The target is a putative quinol monooxygenase from Actinomycetes.

Target sequence: MTAITVIARLTAREGQEDAVRAMSVSLVEPSRSEEGNLSYRTYNDATDARRWVVVEEWESREAFDRHLSSPHMASAFEAGAMLLDSPPVELIVATDDHARVDAPS

Starting nanobody (VHH), numbered sequentially along the chain: QVQLVESGGGLVQPGGRLRLSCAASGFTSSLWAMQWYRQSPGTERELVAAITSGRGTTDYGDSVKGRFTISRDNAKTTVYLEMNSLKPEDTATYYCSAWTWFKEYWGRGTQVTVSS

Predicted starting complex, target first:
Amino acid sequence: MTAITVIARLTAREGQEDAVRAMSVSLVEPSRSEEGNLSYRTYNDATDARRWVVVEEWESREAFDRHLSSPHMASAFEAGAMLLDSPPVELIVATDDHARVDAPS
Amino acid sequence: QVQLVESGGGLVQPGGRLRLSCAASGFTSSLWAMQWYRQSPGTERELVAAITSGRGTTDYGDSVKGRFTISRDNAKTTVYLEMNSLKPEDTATYYCSAWTWFKEYWGRGTQVTVSS
């Protein structure tokens, strides 16, 4: 079973910055409570309130796939269709440990 | 293979109406939104209308609000754009798009020309 890191990028539609912030914040605790979640952090771009990055670590690809099917993600997809400029863009990286993110200092 | 196929474009006089259709096929996962965009030569694509697969919530670009209506069939595989009170400024290639979590898909477009 290989742990994975997921990096998702989101862009709010112009004028929807506050709504996207509320949605992004609302996903943190439910996602961290899921079986197989190792970490879940959301970041707003310091120079562009429309842009968000989510950095996630999951025990396996299967755990991440269950996350995407969760009720809180279903609600987020419905809201996001009206609030985002485009679907989230994701990079998925398989890792053998969590120290990889800390290696460059 | 994933396909989005638009149809229903054509030449129409100002004040006229058209109905565009977009048929989605080859999707194995749920679509969560479908949209219509349009583009005239030399311009950026512009959002015309969007509809969600869940609740069917709709949104429209300011320039078409009140004149255009997006809808979908019960199977959520075909979306429609009813275009009323058409103006020369609505002349464009109209594109259907669909979202899954990971990807945005585009059709090839259908031409709408509003001219006397």

All structures and effects described here come from modelling and have not been checked by experiment.

## Round 1: R55→V

Replacing R55 in the binder's CDR2 with valine left predicted affinity essentially unchanged. The arginine had rested against E78, on a helix of the target, and hydrogen-bonded to it through the backbone. Valine did both as well, which suggests that the positive charge had contributed little despite its acidic neighbor. The starting design remained the baseline.

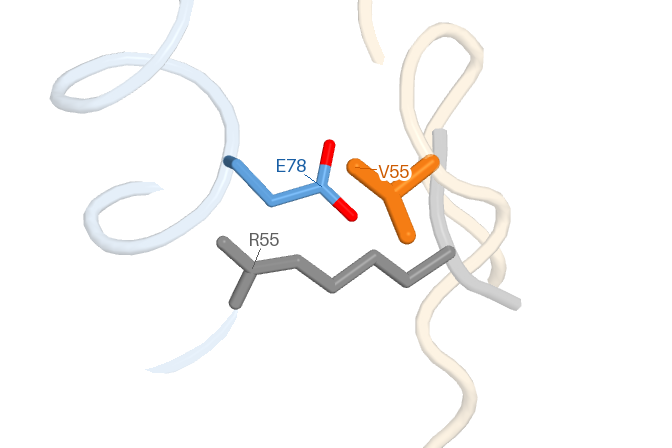
R55→V beside target E78, with the old side chain in gray, the new one in orange and the target in blue. The close-ups each come from a single predicted structure, whose polar contacts are dashed; the description keeps to bonds found in a majority of the models.

## Round 2: L47→I and F102→P

The calculation was indifferent to L47→I in the framework combined with F102→P in CDR3. L47 had only grazed target R13, whereas isoleucine lay against both R13 and M82. Proline gave up the phenylalanine's contacts with target F64, L68 and E90, and merely brushed P87 and P88. A gain may have offset a loss, or neither mattered much. Neither replacement was kept.

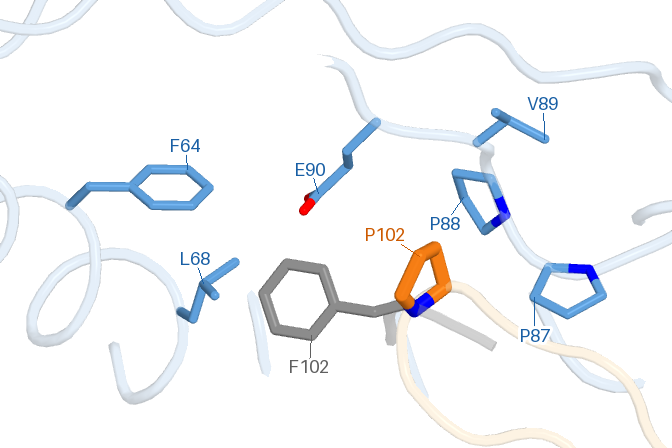
F102→P with target F64, L68, P87, P88, V89 and E90.

## Round 3: W99→R

W99→R, in CDR3, was predicted to weaken binding. The tryptophan had spread across target A81 and the loop from L84 to P87; with arginine, the model could not place the binder reliably. A flexible, charged side chain may have been a poor substitute for that broad ring, and tryptophan stayed.

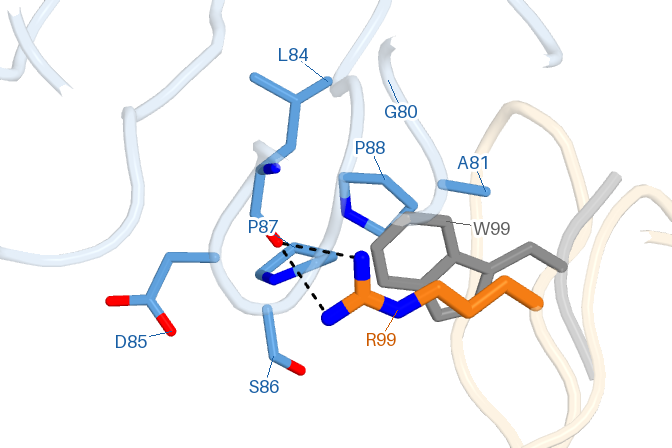
W99→R with target G80, A81 and the loop from L84 to P88.

## Round 4: R55→N

With R55→N in CDR2, predicted affinity held level, and the baseline stood. Like arginine and valine, asparagine touched target E78 and made the backbone hydrogen bond. Charged, branched and polar side chains had now served equally, as expected of an interaction carried by the main chain.

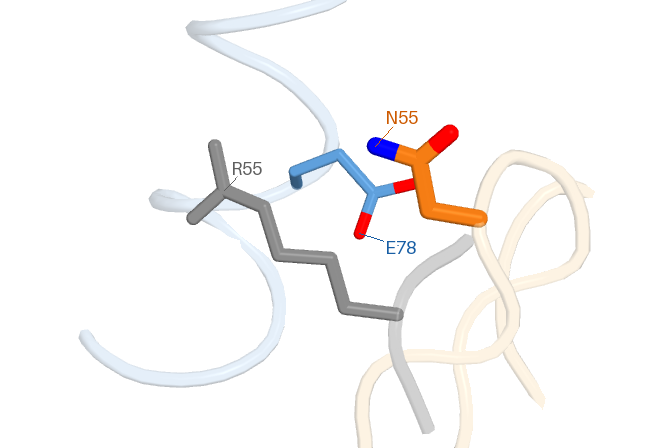
R55→N beside target E78.

## Round 5: T52→A

The CDR2 replacement T52→A was predicted to strengthen binding. Alanine lost the threonine's hydrogen bond to target E78 but stayed in contact with that residue. Meanwhile, binder G56 and T57 gained backbone hydrogen bonds to E78, T57 settled against it, and binder W99 lost touch with target A81.

The smaller side chain probably let the loop close around the glutamate, trading its own hydrogen bond for better ones from the main chain. This design became the baseline.

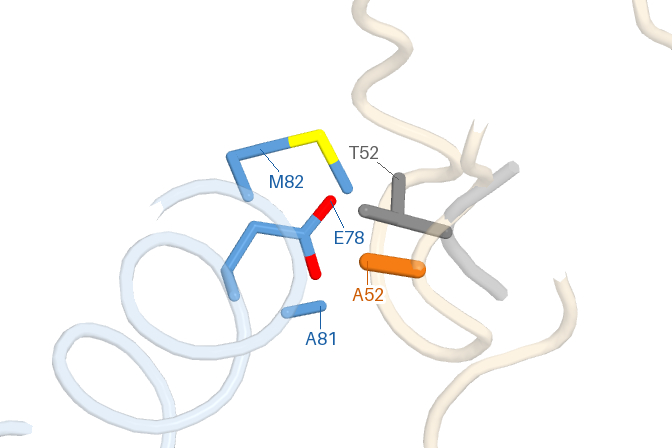
T52→A with target E78, A81 and M82.

## Round 6: A52→W

Predicted affinity decreased sharply with A52→W, and alanine was retained. Its methyl group had fitted against target E78, while the tryptophan variant yielded no dependable model of the complex. The large ring presumably found no room between CDR2 and the target helix.

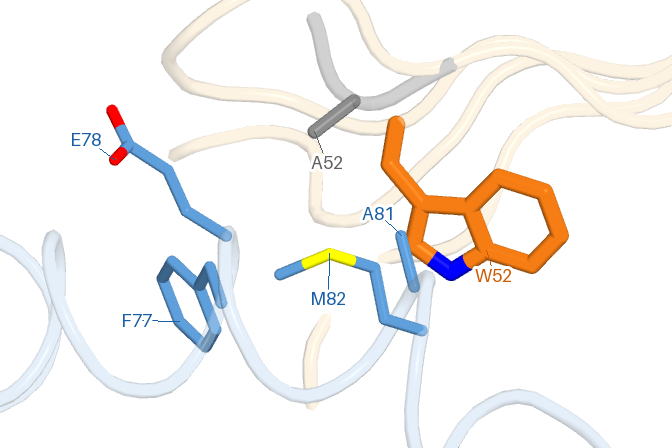
A52→W with target F77, E78, A81 and M82.

## Round 7: E104→R

Reversing a CDR3 charge with E104→R was neither favored nor disfavored by the calculation. The glutamate had touched target P87. Arginine kept that contact, reached S86 and hydrogen-bonded to the backbone of D85. Elsewhere, binder D59 formed a salt bridge with target R13, and binder W99 regained target A81. These additions brought no predicted benefit, perhaps because exposed polar groups are nearly as well satisfied by water. The baseline kept E104.

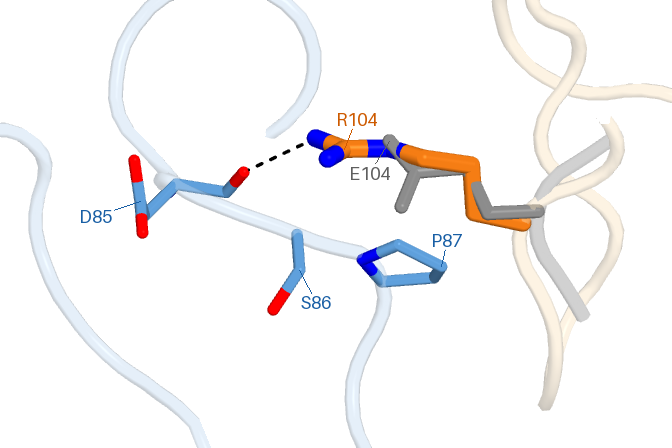
E104→R with target D85, S86 and P87.

## Round 8: A52→R and W101→L

Together, A52→R in CDR2 and W101→L in CDR3 were strongly disfavored by the calculation and were dropped. In the baseline, A52 adjoined target E78 and W101 leaned on target L68 and F77, but the variant's binding mode was too uncertain to interpret. Crowding at position 52 was plausible after the tryptophan result, although this round could not separate the two replacements.

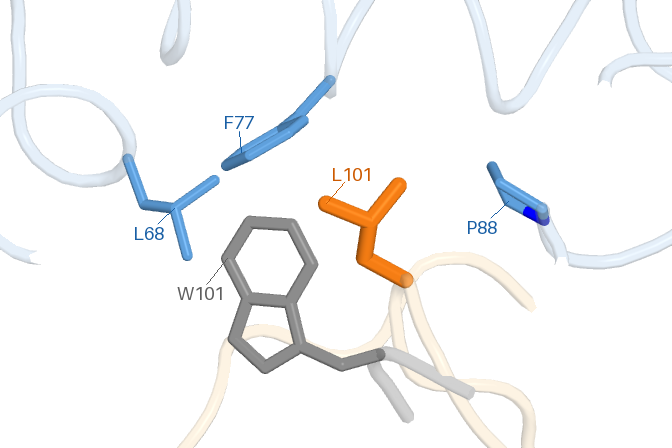
W101→L with target L68, F77 and P88.

## Round 9: W101→F and K103→M

Two CDR3 replacements, W101→F and K103→M, made no appreciable difference to predicted binding. Phenylalanine preserved the tryptophan's contacts with target L68 and F77 and also met E90. Methionine, like the lysine before it, only skimmed target P87. The hydrophobic patch at L68 and F77 apparently did not require a ring as large as tryptophan's. The baseline was unchanged.

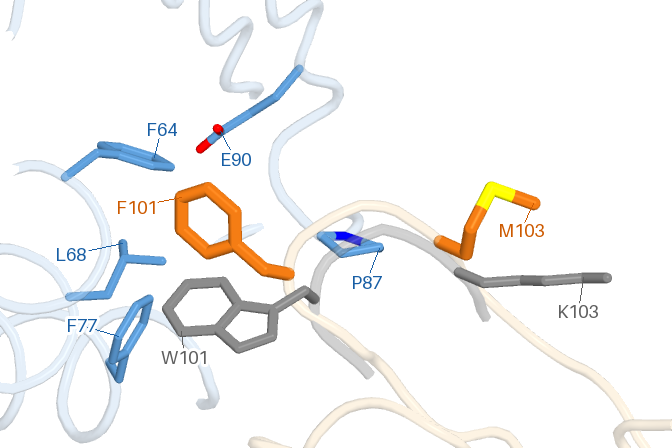
W101→F and K103→M with target F64, L68, F77, P87 and E90.

## Round 10: A52→R

On its own, A52→R was predicted to weaken binding greatly and was set aside. Where alanine had sat against target E78, arginine left the model without a credible arrangement of the two proteins. This replacement was therefore enough to account for the result of round 8. An opposite charge might seem a natural partner for E78, but the series of alanine, threonine, tryptophan and arginine pointed to size as the deciding property.

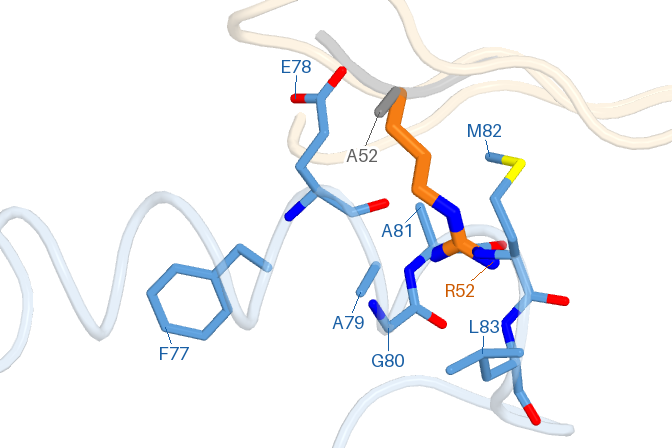
A52→R laid onto the earlier design's pose, with target residues F77 to L83.

## Round 11: R55→E and T100→R

A large decrease in predicted affinity followed R55→E in CDR2 and T100→R in CDR3. R55 had made its backbone hydrogen bond to target E78, and T100 had lain just within reach of target P87; the variant could not be positioned with any certainty. Since neutral residues were tolerated at 55, losing the arginine was an unlikely cause. Repulsion between the new glutamate and E78, or the bulk and charge of R100, could have been responsible. Both were discarded.

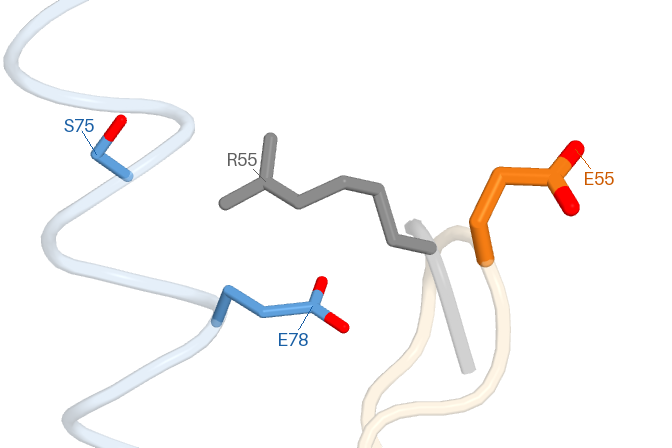
R55→E laid onto the earlier design's pose, with target S75 and E78.

## Round 12: A50→V and W101→L

The calculation favored A50→V in CDR2 paired with W101→L in CDR3. Alanine had touched only target M82, whereas valine reached A81 too, covering more of the helix's nonpolar face. Leucine maintained the tryptophan's contacts with target L68 and F77, showing that an aliphatic side chain could occupy this patch in the model. The added contact made valine an attractive explanation, but neither replacement was tested alone. Both entered the baseline.

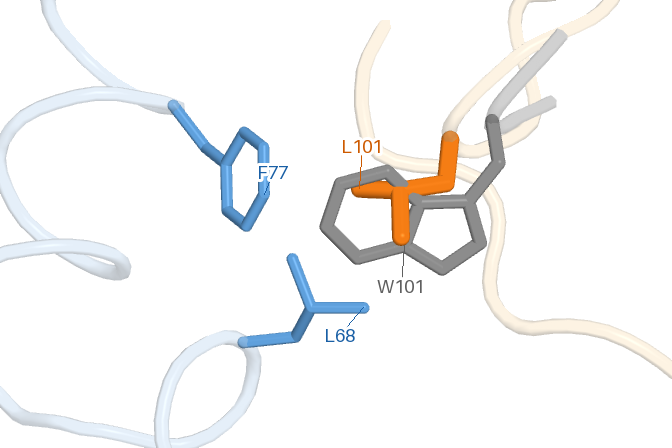
W101→L with target L68 and F77.

## Round 13: G54→K and W99→K

Predicted affinity stayed about the same with G54→K in CDR2 and W99→K in CDR3. K54 lacked the glycine's backbone hydrogen bond to target E78 and hardly reached it. K99 kept the tryptophan's contacts with target S86 and P87, lost L84 and D85, and brought its charge near the similarly charged R13.

The surrounding interface shifted. Binder W32 gained target L84 and a hydrogen bond to the backbone of F77, and binder D59 met target M82. Binder A33 and V50 lost target A81, and binder F102 lost target E90. This rearrangement may have compensated for the missing ring, so charge alone did not explain the arginine result in round 3. The lysines were not carried forward.

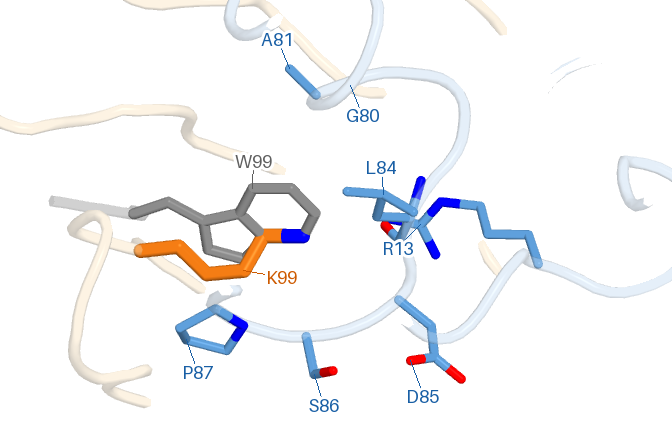
W99→K with target R13, G80, A81 and the loop from L84 to P87.

## Round 14: A33→V

The calculation strongly disfavored A33→V in CDR1, and alanine stayed. A33 had touched target A81, and valine added F77. Binder L31 and W99 also gained target F77, and binder Q35 hydrogen-bonded to target R13. However, the neighboring binder residue W32 lost its hold on target F77, G80 and A81. The branched side chain seems to have pried that tryptophan off the helix, a loss the new contacts did not repay.

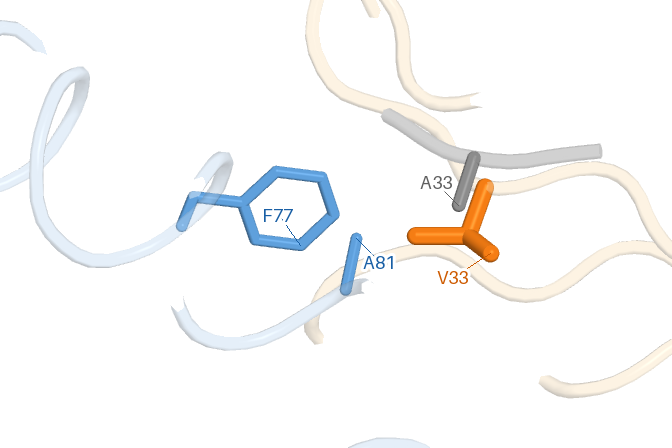
A33→V with target F77 and A81.

## Round 15: L47→Y and W99→Y

Combining L47→Y in the framework with W99→Y in CDR3 was predicted to weaken binding severely. L47 had rested on target R13 and W99 on the target loop from L84 to P87, but no trustworthy complex emerged with the tyrosines. Either added bulk at 47 or a poorer fit at 99 could have been the cause. Keeping an aromatic ring at 99 was no guarantee, and the baseline stood.

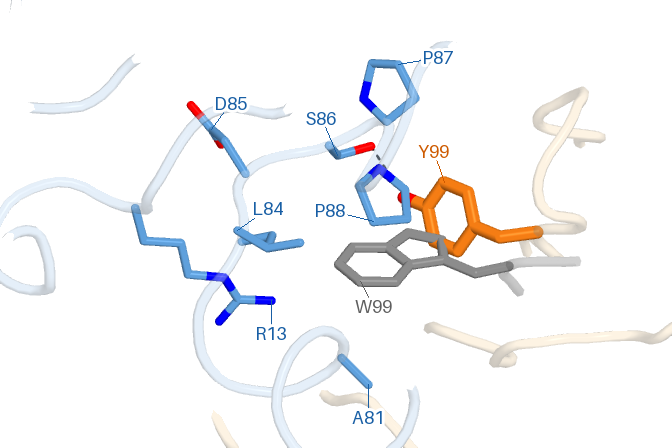
W99→Y with target R13, A81 and the loop from L84 to P88.

## Round 16: W99→N and L101→M

Predicted affinity decreased steeply with W99→N and L101→M, both in CDR3, and neither was adopted. The original residues had covered the target's L84 to P87 loop and its L68 and F77 patch, respectively; the variant's placement remained unresolved. Position 101 had accepted several hydrophobic residues, so the short, polar asparagine was the likelier cause, though it was not tested separately.

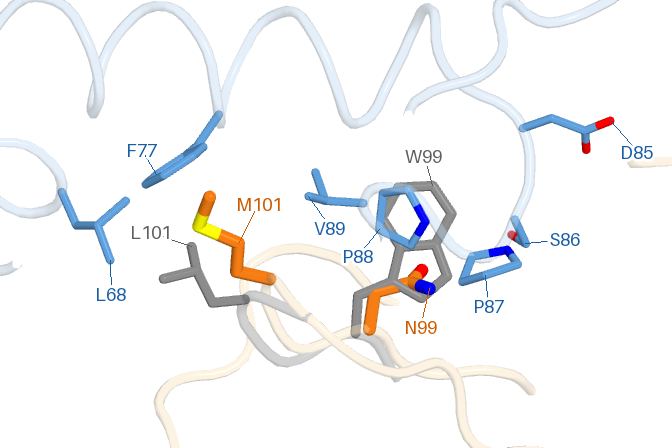
W99→N and L101→M with target L68, F77 and residues D85 to V89.

## Round 17: S53→I

S53→I, in CDR2, increased predicted affinity and joined the baseline. Neither serine nor isoleucine made a persistent contact with the target, and binder G54 lost its backbone hydrogen bond to target E78. The contacts therefore did not explain the gain. An effect of the branched side chain on the loop's shape was possible but unproven.

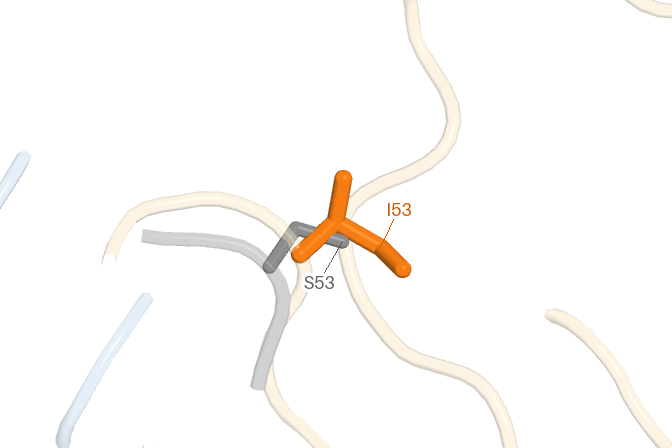
S53→I, with no target residue close enough to be drawn.

## Round 18: L47→N and V50→G

L47→N in the framework and V50→G in CDR2 were jointly disfavored by the calculation. Asparagine replaced the leucine's packing against target R13 with a hydrogen bond. Glycine abandoned the valine's contact with target A81 and scarcely touched M82. Binder Q35 gained hydrogen bonds to target R13 and the backbone of A81, while binder D59 took over from T57 against target M82. The new hydrogen bonds apparently could not make up for the lost nonpolar packing, and neither replacement was kept.

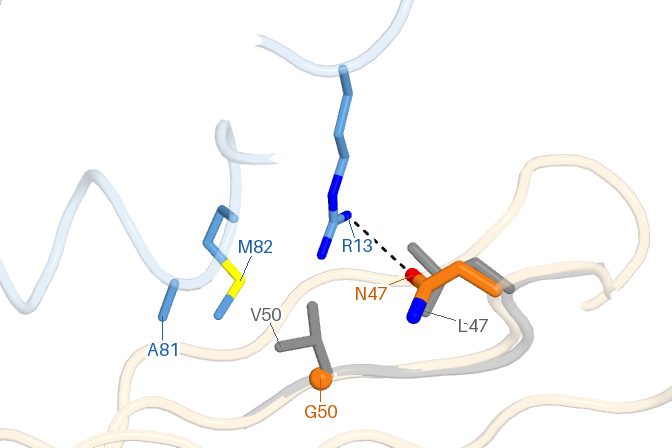
V50→G and L47→N with target R13, A81 and M82.

## The resulting design

The best design was the baseline set in round 17, carrying A50→V, T52→A, S53→I and W101→L. It was predicted to bind far more strongly than the starting nanobody, and its interface was modelled with confidence.

Final sequence: QVQLVESGGGLVQPGGRLRLSCAASGFTSSLWAMQWYRQSPGTERELVAVIAIGRGTTDYGDSVKGRFTISRDNAKTTVYLEMNSLKPEDTATYYCSAWTLFKEYWGRGTQVTVSS

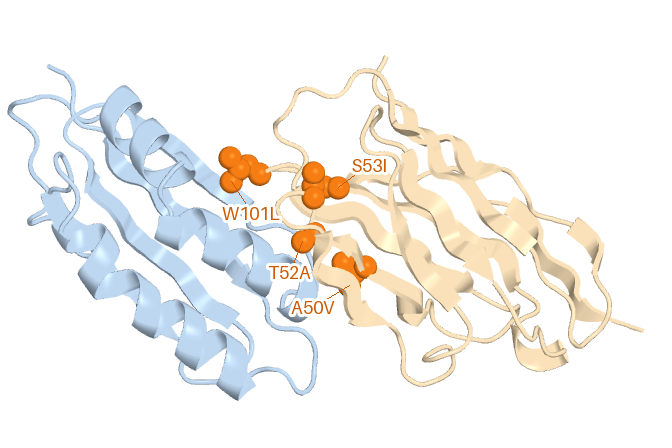
The final complex, with the target in pale blue, the binder in pale orange and the side chains that differ from the start as orange spheres.

## What the target wants from a binder

The predictions favor a close, largely nonpolar fit along the target helix around F77 to M82 and the loop that follows. Binder W32 covers target F77, G80, A81, P87 and P88, and appears to need a neighbor as small as alanine at 33. Tryptophan is the best-supported choice at binder position 99, over target L84 to P87; lysine was tolerated only alongside G54→K. Valine at binder position 50 suits target A81 and M82, and leucine or isoleucine at 47 suits target R13. Binder position 101 takes a hydrophobic residue against target L68 and F77, with leucine in the best design.

At target E78, the predictions favor backbone hydrogen bonds from binder residues 55 to 57, with alanine at 52 leaving room. Isoleucine is preferred at binder position 53 for reasons that remain unclear, while 55 accepts arginine, valine or asparagine and 104 accepts either charge.

The clearest things to avoid are bulk at binder positions 33 and 52 and arginine at 99. Glutamate at 55, arginine at 100, tyrosine or asparagine at 47 or 99, and glycine at 50 are also suspect, though each was disfavored only as part of a pair. Extra polar contacts are no assurance of higher predicted affinity, especially when they come at the expense of nonpolar packing.